# Side-chain swaps in a minibinder for excinuclease ABC subunit C

The target is excinuclease ABC subunit C from Cyanophyceae.

Target sequence: MSESIEREAEVILHTLASTSFQDCIALSKEFRELPMTAGIYAVKHRTLGILYIGKTRTLRDRFRGGHKALLWAFIEELKATDIRIAFYPLDFVQWRQLSLELERLIIQAVNPPYNVKIPARD

Starting binder: SEVEDLESEVRELEDDIRDLEYVLKNRDWPGAKREELEDWLRRVKRLLRRVREELRRAIEEARREAQ

A model of the two together, with the target as the first chain:
Amino acid sequence: MSESIEREAEVILHTLASTSFQDCIALSKEFRELPMTAGIYAVKHRTLGILYIGKTRTLRDRFRGGHKALLWAFIEELKATDIRIAFYPLDFVQWRQLSLELERLIIQAVNPPYNVKIPARD
Amino acid sequence: SEVEDLESEVRELEDDIRDLEYVLKNRDWPGAKREELEDWLRRVKRLLRRVREELRRAIEEARREAQ
Repeated sequence: MSESIEREAEVILHTLASTSFQDCIALSKEFRELPMTAGIYAVKHRTLGILYIGKTRTLRDRFRGGHKALLWAFIEELKATDIRIAFYPLDFVQWRQLSLELERLIIQAVNPPYNVKIPARD
Repeated sequence: SEVEDLESEVRELEDDIRDLEYVLKNRDWPGAKREELEDWLRRVKRLLRRVREELRRAIEEARREAQ
């Protein structure tokens, strides 16, 4: 892992962060708007910003299988219409060789609230 | 590697399940909201089973290629 992976992580983060909310993928029934491809994604809120950063081999299947970030959004009573997904696809080489480190670097840089949120007793 | 990627996905899903089970066990929910959370738990568990099977196949394939 070299300086080039850090620059690649910065490019991905910039892309995810700068994608306007309007251009992010809306939540739809069965998550049909999400692609079945691999990459790094951000769960974004219209005004709160990036709530969660993750990686997946198949974005649609990941969300159809239930997702902690949407769980926390549901618990905090955020409106589904105020949540969208930004996605940066990774090709096969990037996925196999770099995805774990890219995700780690981006999470470290953003520190999204739902990546570390711990359930609390009421 | 493919095995390492799948192992990472398994761990992520296991963590999600742990968090969701903790929330269900340690907080009171209205009935309808509890049912939604239990449905989410069932869906995550189903996905975890699928990813674990993919991991098993990836491990088997890697062993055959090493022979």

All structures and effects on binding here are computed predictions, not measurements.

## 1. Binder position 37

In the starting design, our first baseline, Leu37 packs against the target's Leu71 and Phe74. Does swapping leucine 37 to arginine weaken binding?

Prediction: Yes, it does. No reliable binding pose emerges, probably because a charge suits this greasy patch poorly.

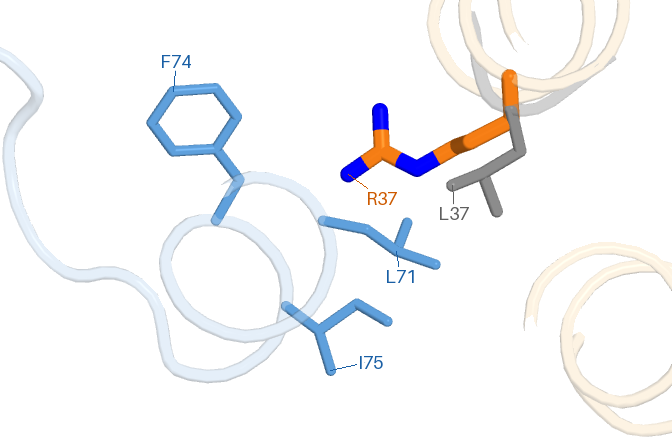
Leucine 37 to arginine near Leu71, Phe74 and Ile75, with the old side chain gray, the new one orange and target residues blue. These views use one predicted model apiece and draw its polar contacts as dashes; the text counts only contacts that most of the models share.

## 2. Binder position 9

Glu9 lies against the target's Arg57 and forms a salt bridge with it. True or false: glutamate 9 to valine strengthens binding.

Prediction: False; binding gets much weaker, and the binder's placement becomes uncertain. Valine cannot pair with arginine and is less suited to a helix; either could matter.

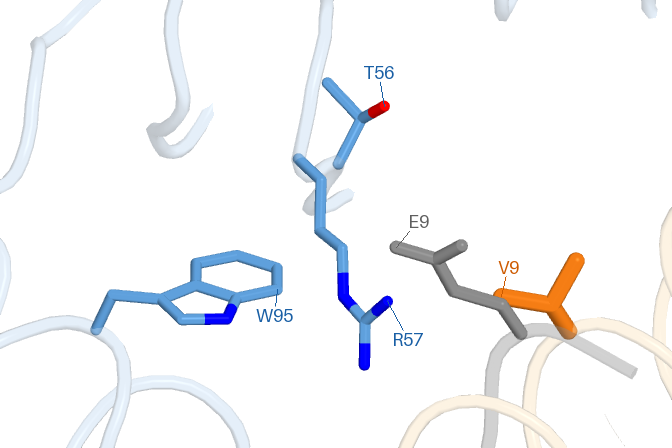
Glutamate 9 to valine, with the target's Thr56, Arg57 and Trp95.

## 3. Binder position 20

Leu20, in the first helix, rests on the target's Leu71. What happens to binding if we go with leucine 20 to alanine?

Prediction: It improves, making this the baseline. Alanine only grazes Leu71 and Trp72, while the binder's Trp40 trades the target's Leu70 for Gly66 and Lys68. A smaller side chain may let the helices settle more comfortably.

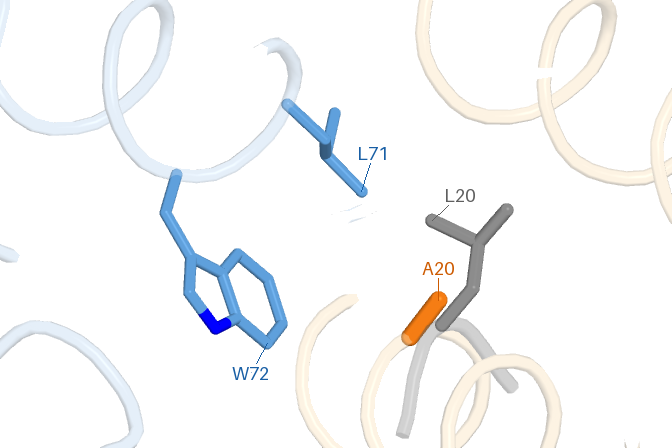
Leucine 20 to alanine, with the target's Leu71 and Trp72.

## 4. Binder position 50

Arg50 only brushes the target's Asp61. Does arginine 50 to lysine reduce binding?

Prediction: No, binding holds, and the baseline keeps arginine. Lysine finds no lasting partner, but there was apparently little to lose.

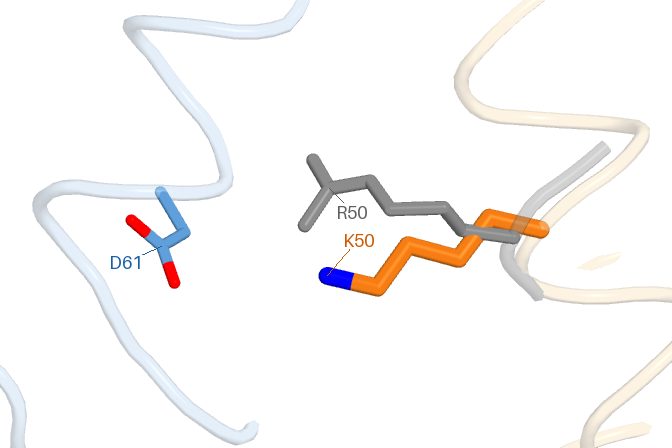
Arginine 50 to lysine, with the target's Asp61.

## 5. Binder positions 8 and 19

Ser8 skims the target's Leu100, and Asp19 sits against its Trp72 and Ile118. How does serine 8 to tyrosine, together with aspartate 19 to tyrosine, affect binding strength?

Prediction: It decreases. Tyr8 meets the target's Lys55, Leu100 and Glu103, hydrogen bonding to the last, and Tyr19 meets Trp72 and Pro119. However, the binder's Glu12 and Asp16 lose salt bridges to Arg62 and Lys68, respectively. The rings may displace the helix, though neither swap can be blamed alone.

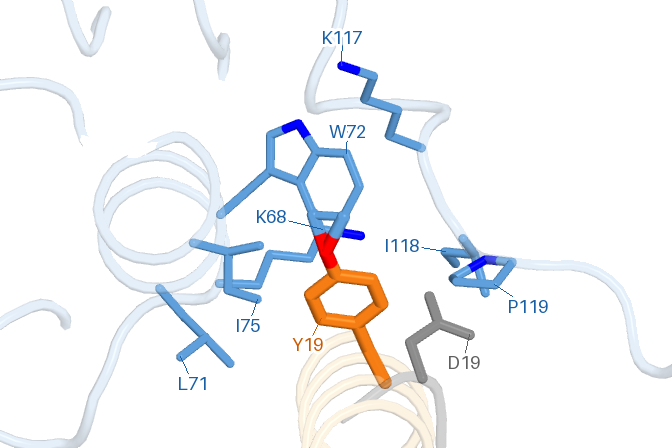
Aspartate 19 to tyrosine, with target residues including Trp72, Ile118 and Pro119.

## 6. Binder position 12

Glu12 hydrogen bonds to the target's Tyr52 and pairs with its Arg62. Would you keep the glutamate 12 to alanine variant or drop it?

Prediction: Drop it; binding suffers. Alanine makes no stable contact, presumably lacking both the reach and the polar tip these partners need.

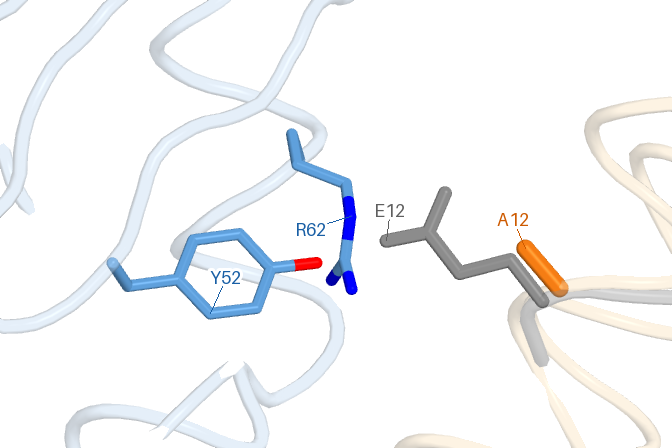
Glutamate 12 to alanine, with the target's Tyr52 and Arg62.

## 7. Binder position 27

Arg27, in the loop, lies along the target's Arg121 and Asp122, forming a salt bridge with Asp122 and hydrogen bonds to the backbone of Pro119 and Arg121. Does arginine 27 to tryptophan weaken binding?

Prediction: Yes, greatly, leaving no dependable pose. A rigid, uncharged ring probably cannot reproduce that polar hold on the target's tail.

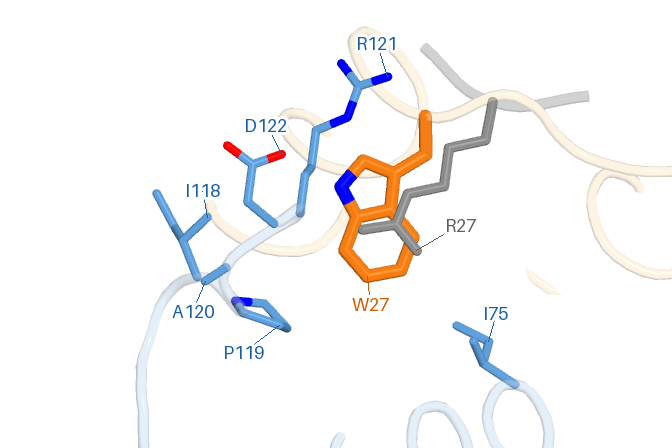
Arginine 27 to tryptophan, with the target's Ile75 and Ile118 through Asp122.

## 8. Binder position 8

Ser8 makes only glancing contact with the target's Leu100. True or false: serine 8 to isoleucine strengthens binding.

Prediction: False; binding gets weaker. Isoleucine does pack against Leu100, but the binder's Glu12 loses both Tyr52 and Arg62. As with the tyrosine pair, added bulk may disturb the polar contacts one turn away.

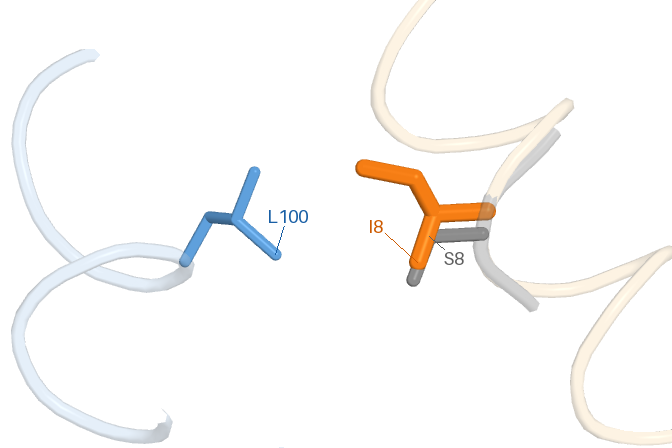
Serine 8 to isoleucine, with the target's Leu100.

## 9. Binder position 27

Arg27 still holds the target's Pro119, Arg121 and Asp122. What happens if we go with arginine 27 to methionine?

Prediction: Binding gets weaker. Methionine merely grazes the target's Ala120. Since this flexible chain and tryptophan both fall short, arginine's charge and hydrogen bonding seem to be what counts.

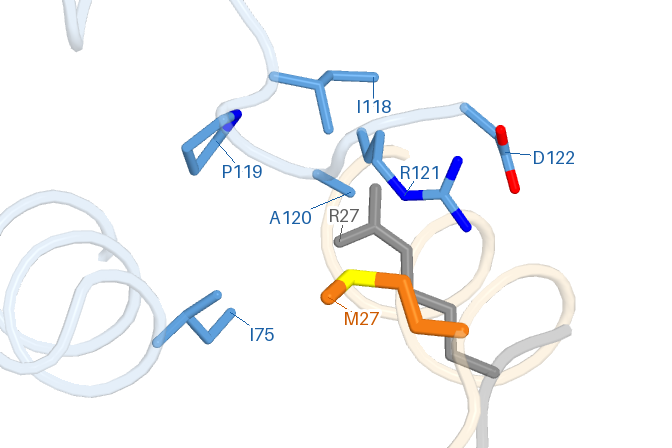
Arginine 27 to methionine, with the target's Ile75 and Ile118 through Asp122.

## 10. Binder position 36

Glu36, in the second helix, leans on the target's Phe74. Does glutamate 36 to leucine reduce binding?

Prediction: Yes, it reduces it, and the pose becomes uncertain. Leucine looks a natural partner for an aromatic ring, so the contacts leave this unexplained.

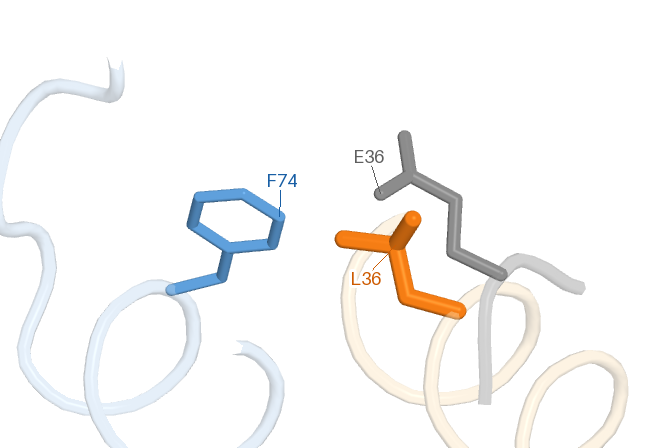
Glutamate 36 to leucine, with the target's Phe74.

## 11. Binder position 16

Asp16 forms salt bridges with the target's Arg62 and Lys68. What is the impact of aspartate 16 to threonine on binding strength?

Prediction: It decreases. Threonine still lies against Lys68, but both bridges vanish. This positively charged spot appears to want an acid.

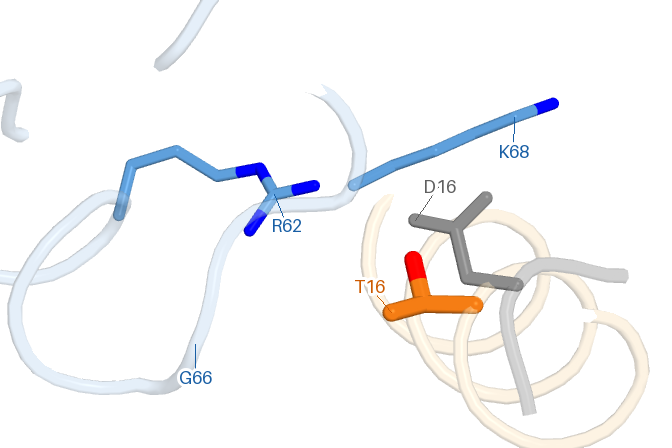
Aspartate 16 to threonine, with the target's Arg62, Gly66 and Lys68.

## 12. Binder position 13

Leu13 has only faint contact with the target's Arg62. Would you keep or drop leucine 13 to glutamate?

Prediction: Drop it; binding suffers. Glutamate gains no salt bridge with Arg62, while the binder's Asp16 loses its bridge to Lys68 and Asp19 leaves Trp72. Leucine may help by supporting the binder's own fold.

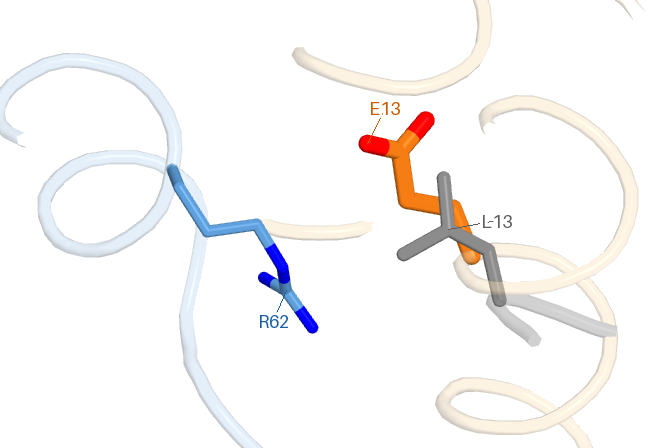
Leucine 13 to glutamate, with the target's Arg62.

## 13. Binder position 47

Leu47 sits against the target's Gly65. Does leucine 47 to tyrosine weaken binding?

Prediction: No, it strengthens it, and the baseline takes the swap. Tyrosine covers the target's Asp61, Arg62 and Gly65, and the binder's Arg50 now bridges to Asp61. The broader coverage seems to outweigh losing the salt bridge from the binder's Glu12 to Arg62.

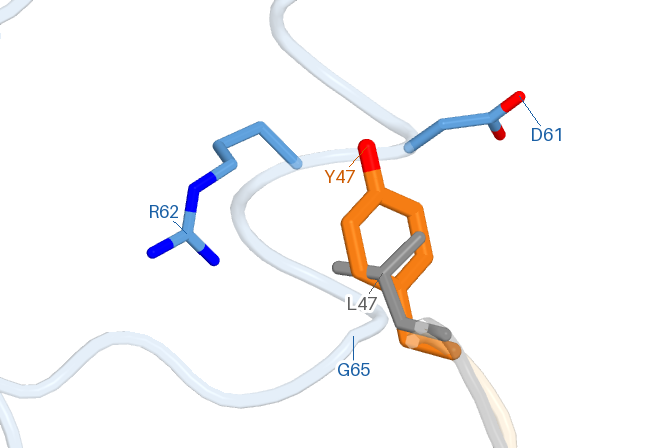
Leucine 47 to tyrosine, with the target's Asp61, Arg62 and Gly65.

## 14. Binder positions 23 and 40

Val23 brushes the target's Ile75, Ile118 and Pro119. Trp40 covers its Gly66, His67, Lys68 and Leu71, hydrogen bonding to the His67 backbone. True or false: valine 23 to isoleucine plus tryptophan 40 to phenylalanine strengthens binding.

Prediction: True, binding improves, and both join the baseline. Ile23 lightly touches Ile75 and Ile118, Phe40 keeps tryptophan's packing partners without the hydrogen bond, and the binder's Lys33 gains contact with Ile75. The fit may be snugger, but neither swap can be credited alone.

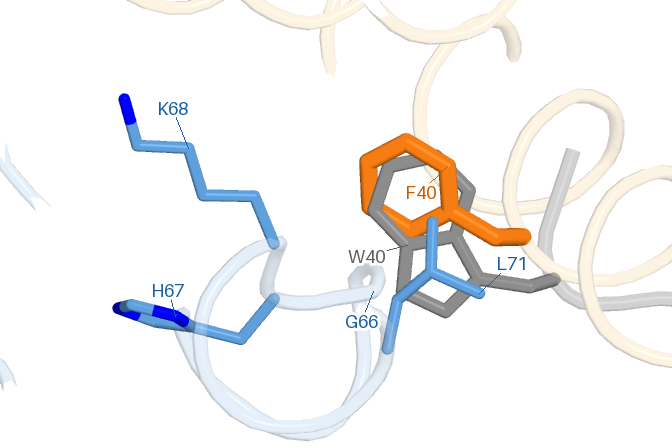
Tryptophan 40 to phenylalanine, with the target's Gly66, His67, Lys68 and Leu71.

## 15. Binder position 20

Ala20 now has no lasting contact with the target. What happens if we go with alanine 20 to leucine?

Prediction: Binding gets much weaker. Leucine regains the target's Leu71, but the backbone hydrogen bond between the binder's Val44 and the target's Gly65 disappears. Together with variant 3, this suggests that bulk here props the partners apart.

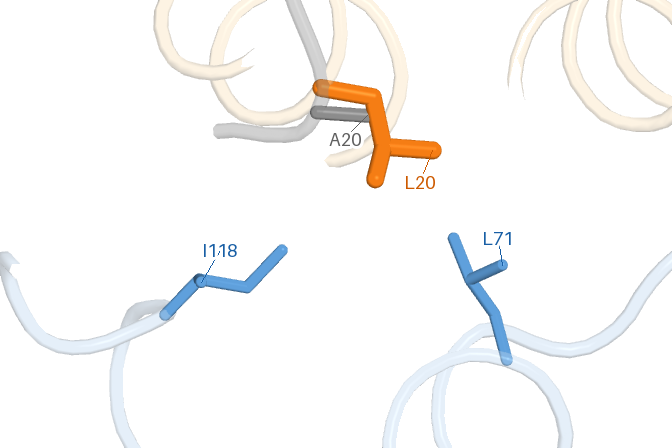
Alanine 20 to leucine, with the target's Leu71 and Ile118.

## 16. Binder position 40

Phe40 nestles against the target's Gly66, His67, Lys68 and Leu71. Does phenylalanine 40 to aspartate reduce binding?

Prediction: Yes, sharply. Aspartate only skims Gly66, Leu71 and Phe74, and the binder's Arg50 loses Asp61. A short, charged side chain probably cannot fill a site that either aromatic ring covers.

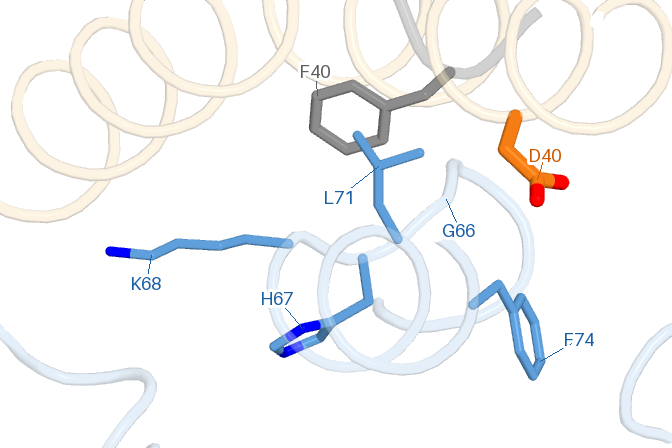
Phenylalanine 40 to aspartate, with the target's Gly66, His67, Lys68, Leu71 and Phe74.

## 17. Binder position 5

Asp5 currently forms a salt bridge with the target's Lys55. How does aspartate 5 to isoleucine affect binding strength?

Prediction: It increases, giving a new baseline. Isoleucine packs against the target's Trp95, Arg96 and Leu100. Covering this largely nonpolar patch is probably worth more than the salt bridge.

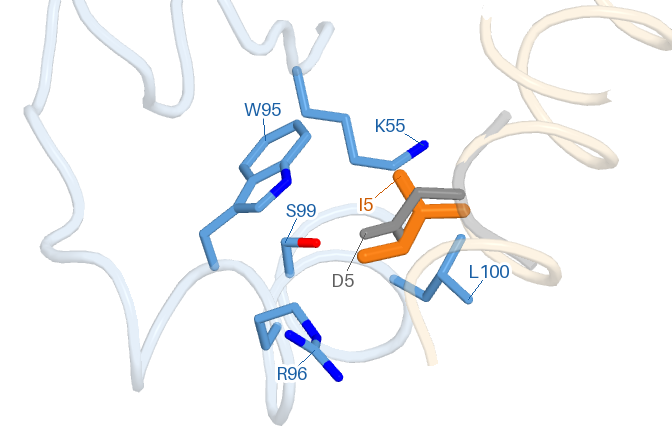
Aspartate 5 to isoleucine, with the target's Lys55, Trp95, Arg96, Ser99 and Leu100.

## 18. Binder position 33

Lys33 lies across the target's Phe74, Ile75 and Glu77, with a hydrogen bond to the Ile75 backbone and a salt bridge to Glu77. Would you keep or drop lysine 33 to isoleucine?

Prediction: Either way; binding hardly shifts, so the baseline keeps lysine. Isoleucine touches only Phe74, suggesting that the polar contacts add little or that nonpolar packing compensates.

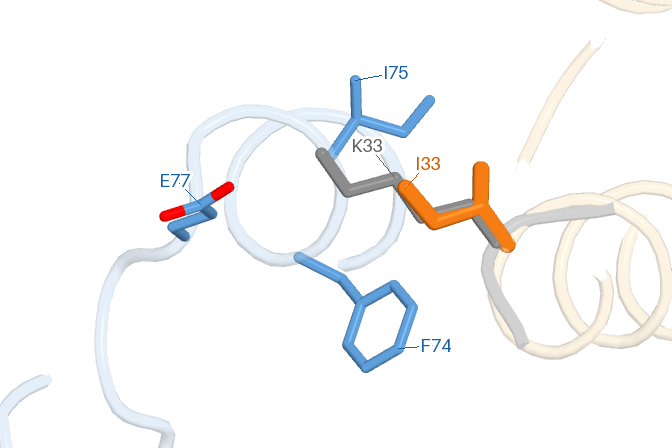
Lysine 33 to isoleucine, with the target's Phe74, Ile75 and Glu77.

## What this target wants

The best design, from variant 17, carries Ile5, Ala20, Ile23, Phe40 and Tyr47. It is predicted to bind far better than the start, with a confidently modelled interface.

Final binder: SEVEILESEVRELEDDIRDAEYILKNRDWPGAKREELEDFLRRVKRYLRRVREELRRAIEEARREAQ

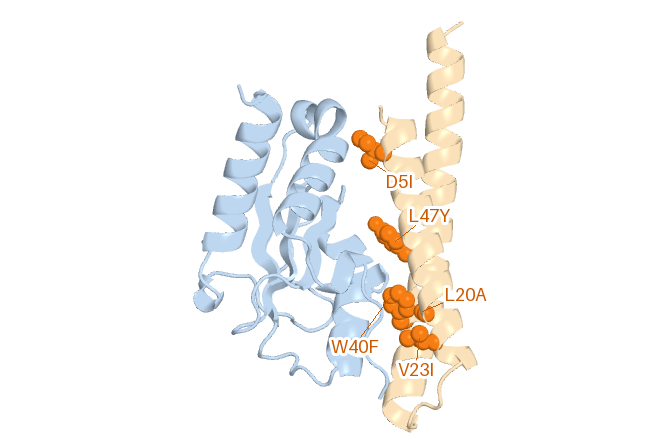
The final complex, target pale blue and binder pale orange, with side chains that differ from the start as orange spheres.

The predictions favor nonpolar packing from binder position 5 onto the target's Trp95 and Leu100, and from Leu37 onto its Leu71. They favor aromatic rings at binder positions 40 and 47, over the target's Gly66 to Leu71 and its Arg62 and Gly65, respectively.

They also favor keeping the binder's Glu12 for the target's Tyr52 and Asp16 for its Lys68. The binder's Glu9, Leu13, Arg27 and Glu36 look worth retaining too, although only Glu36 shows a steady target contact in the final model. Binder positions 33 and 50 each tolerate the one swap tried.

The predictions argue against bulk at binder positions 8 and 20 and against charge at 37 and 40. A new contact appears to help only when the rest of the interface still fits.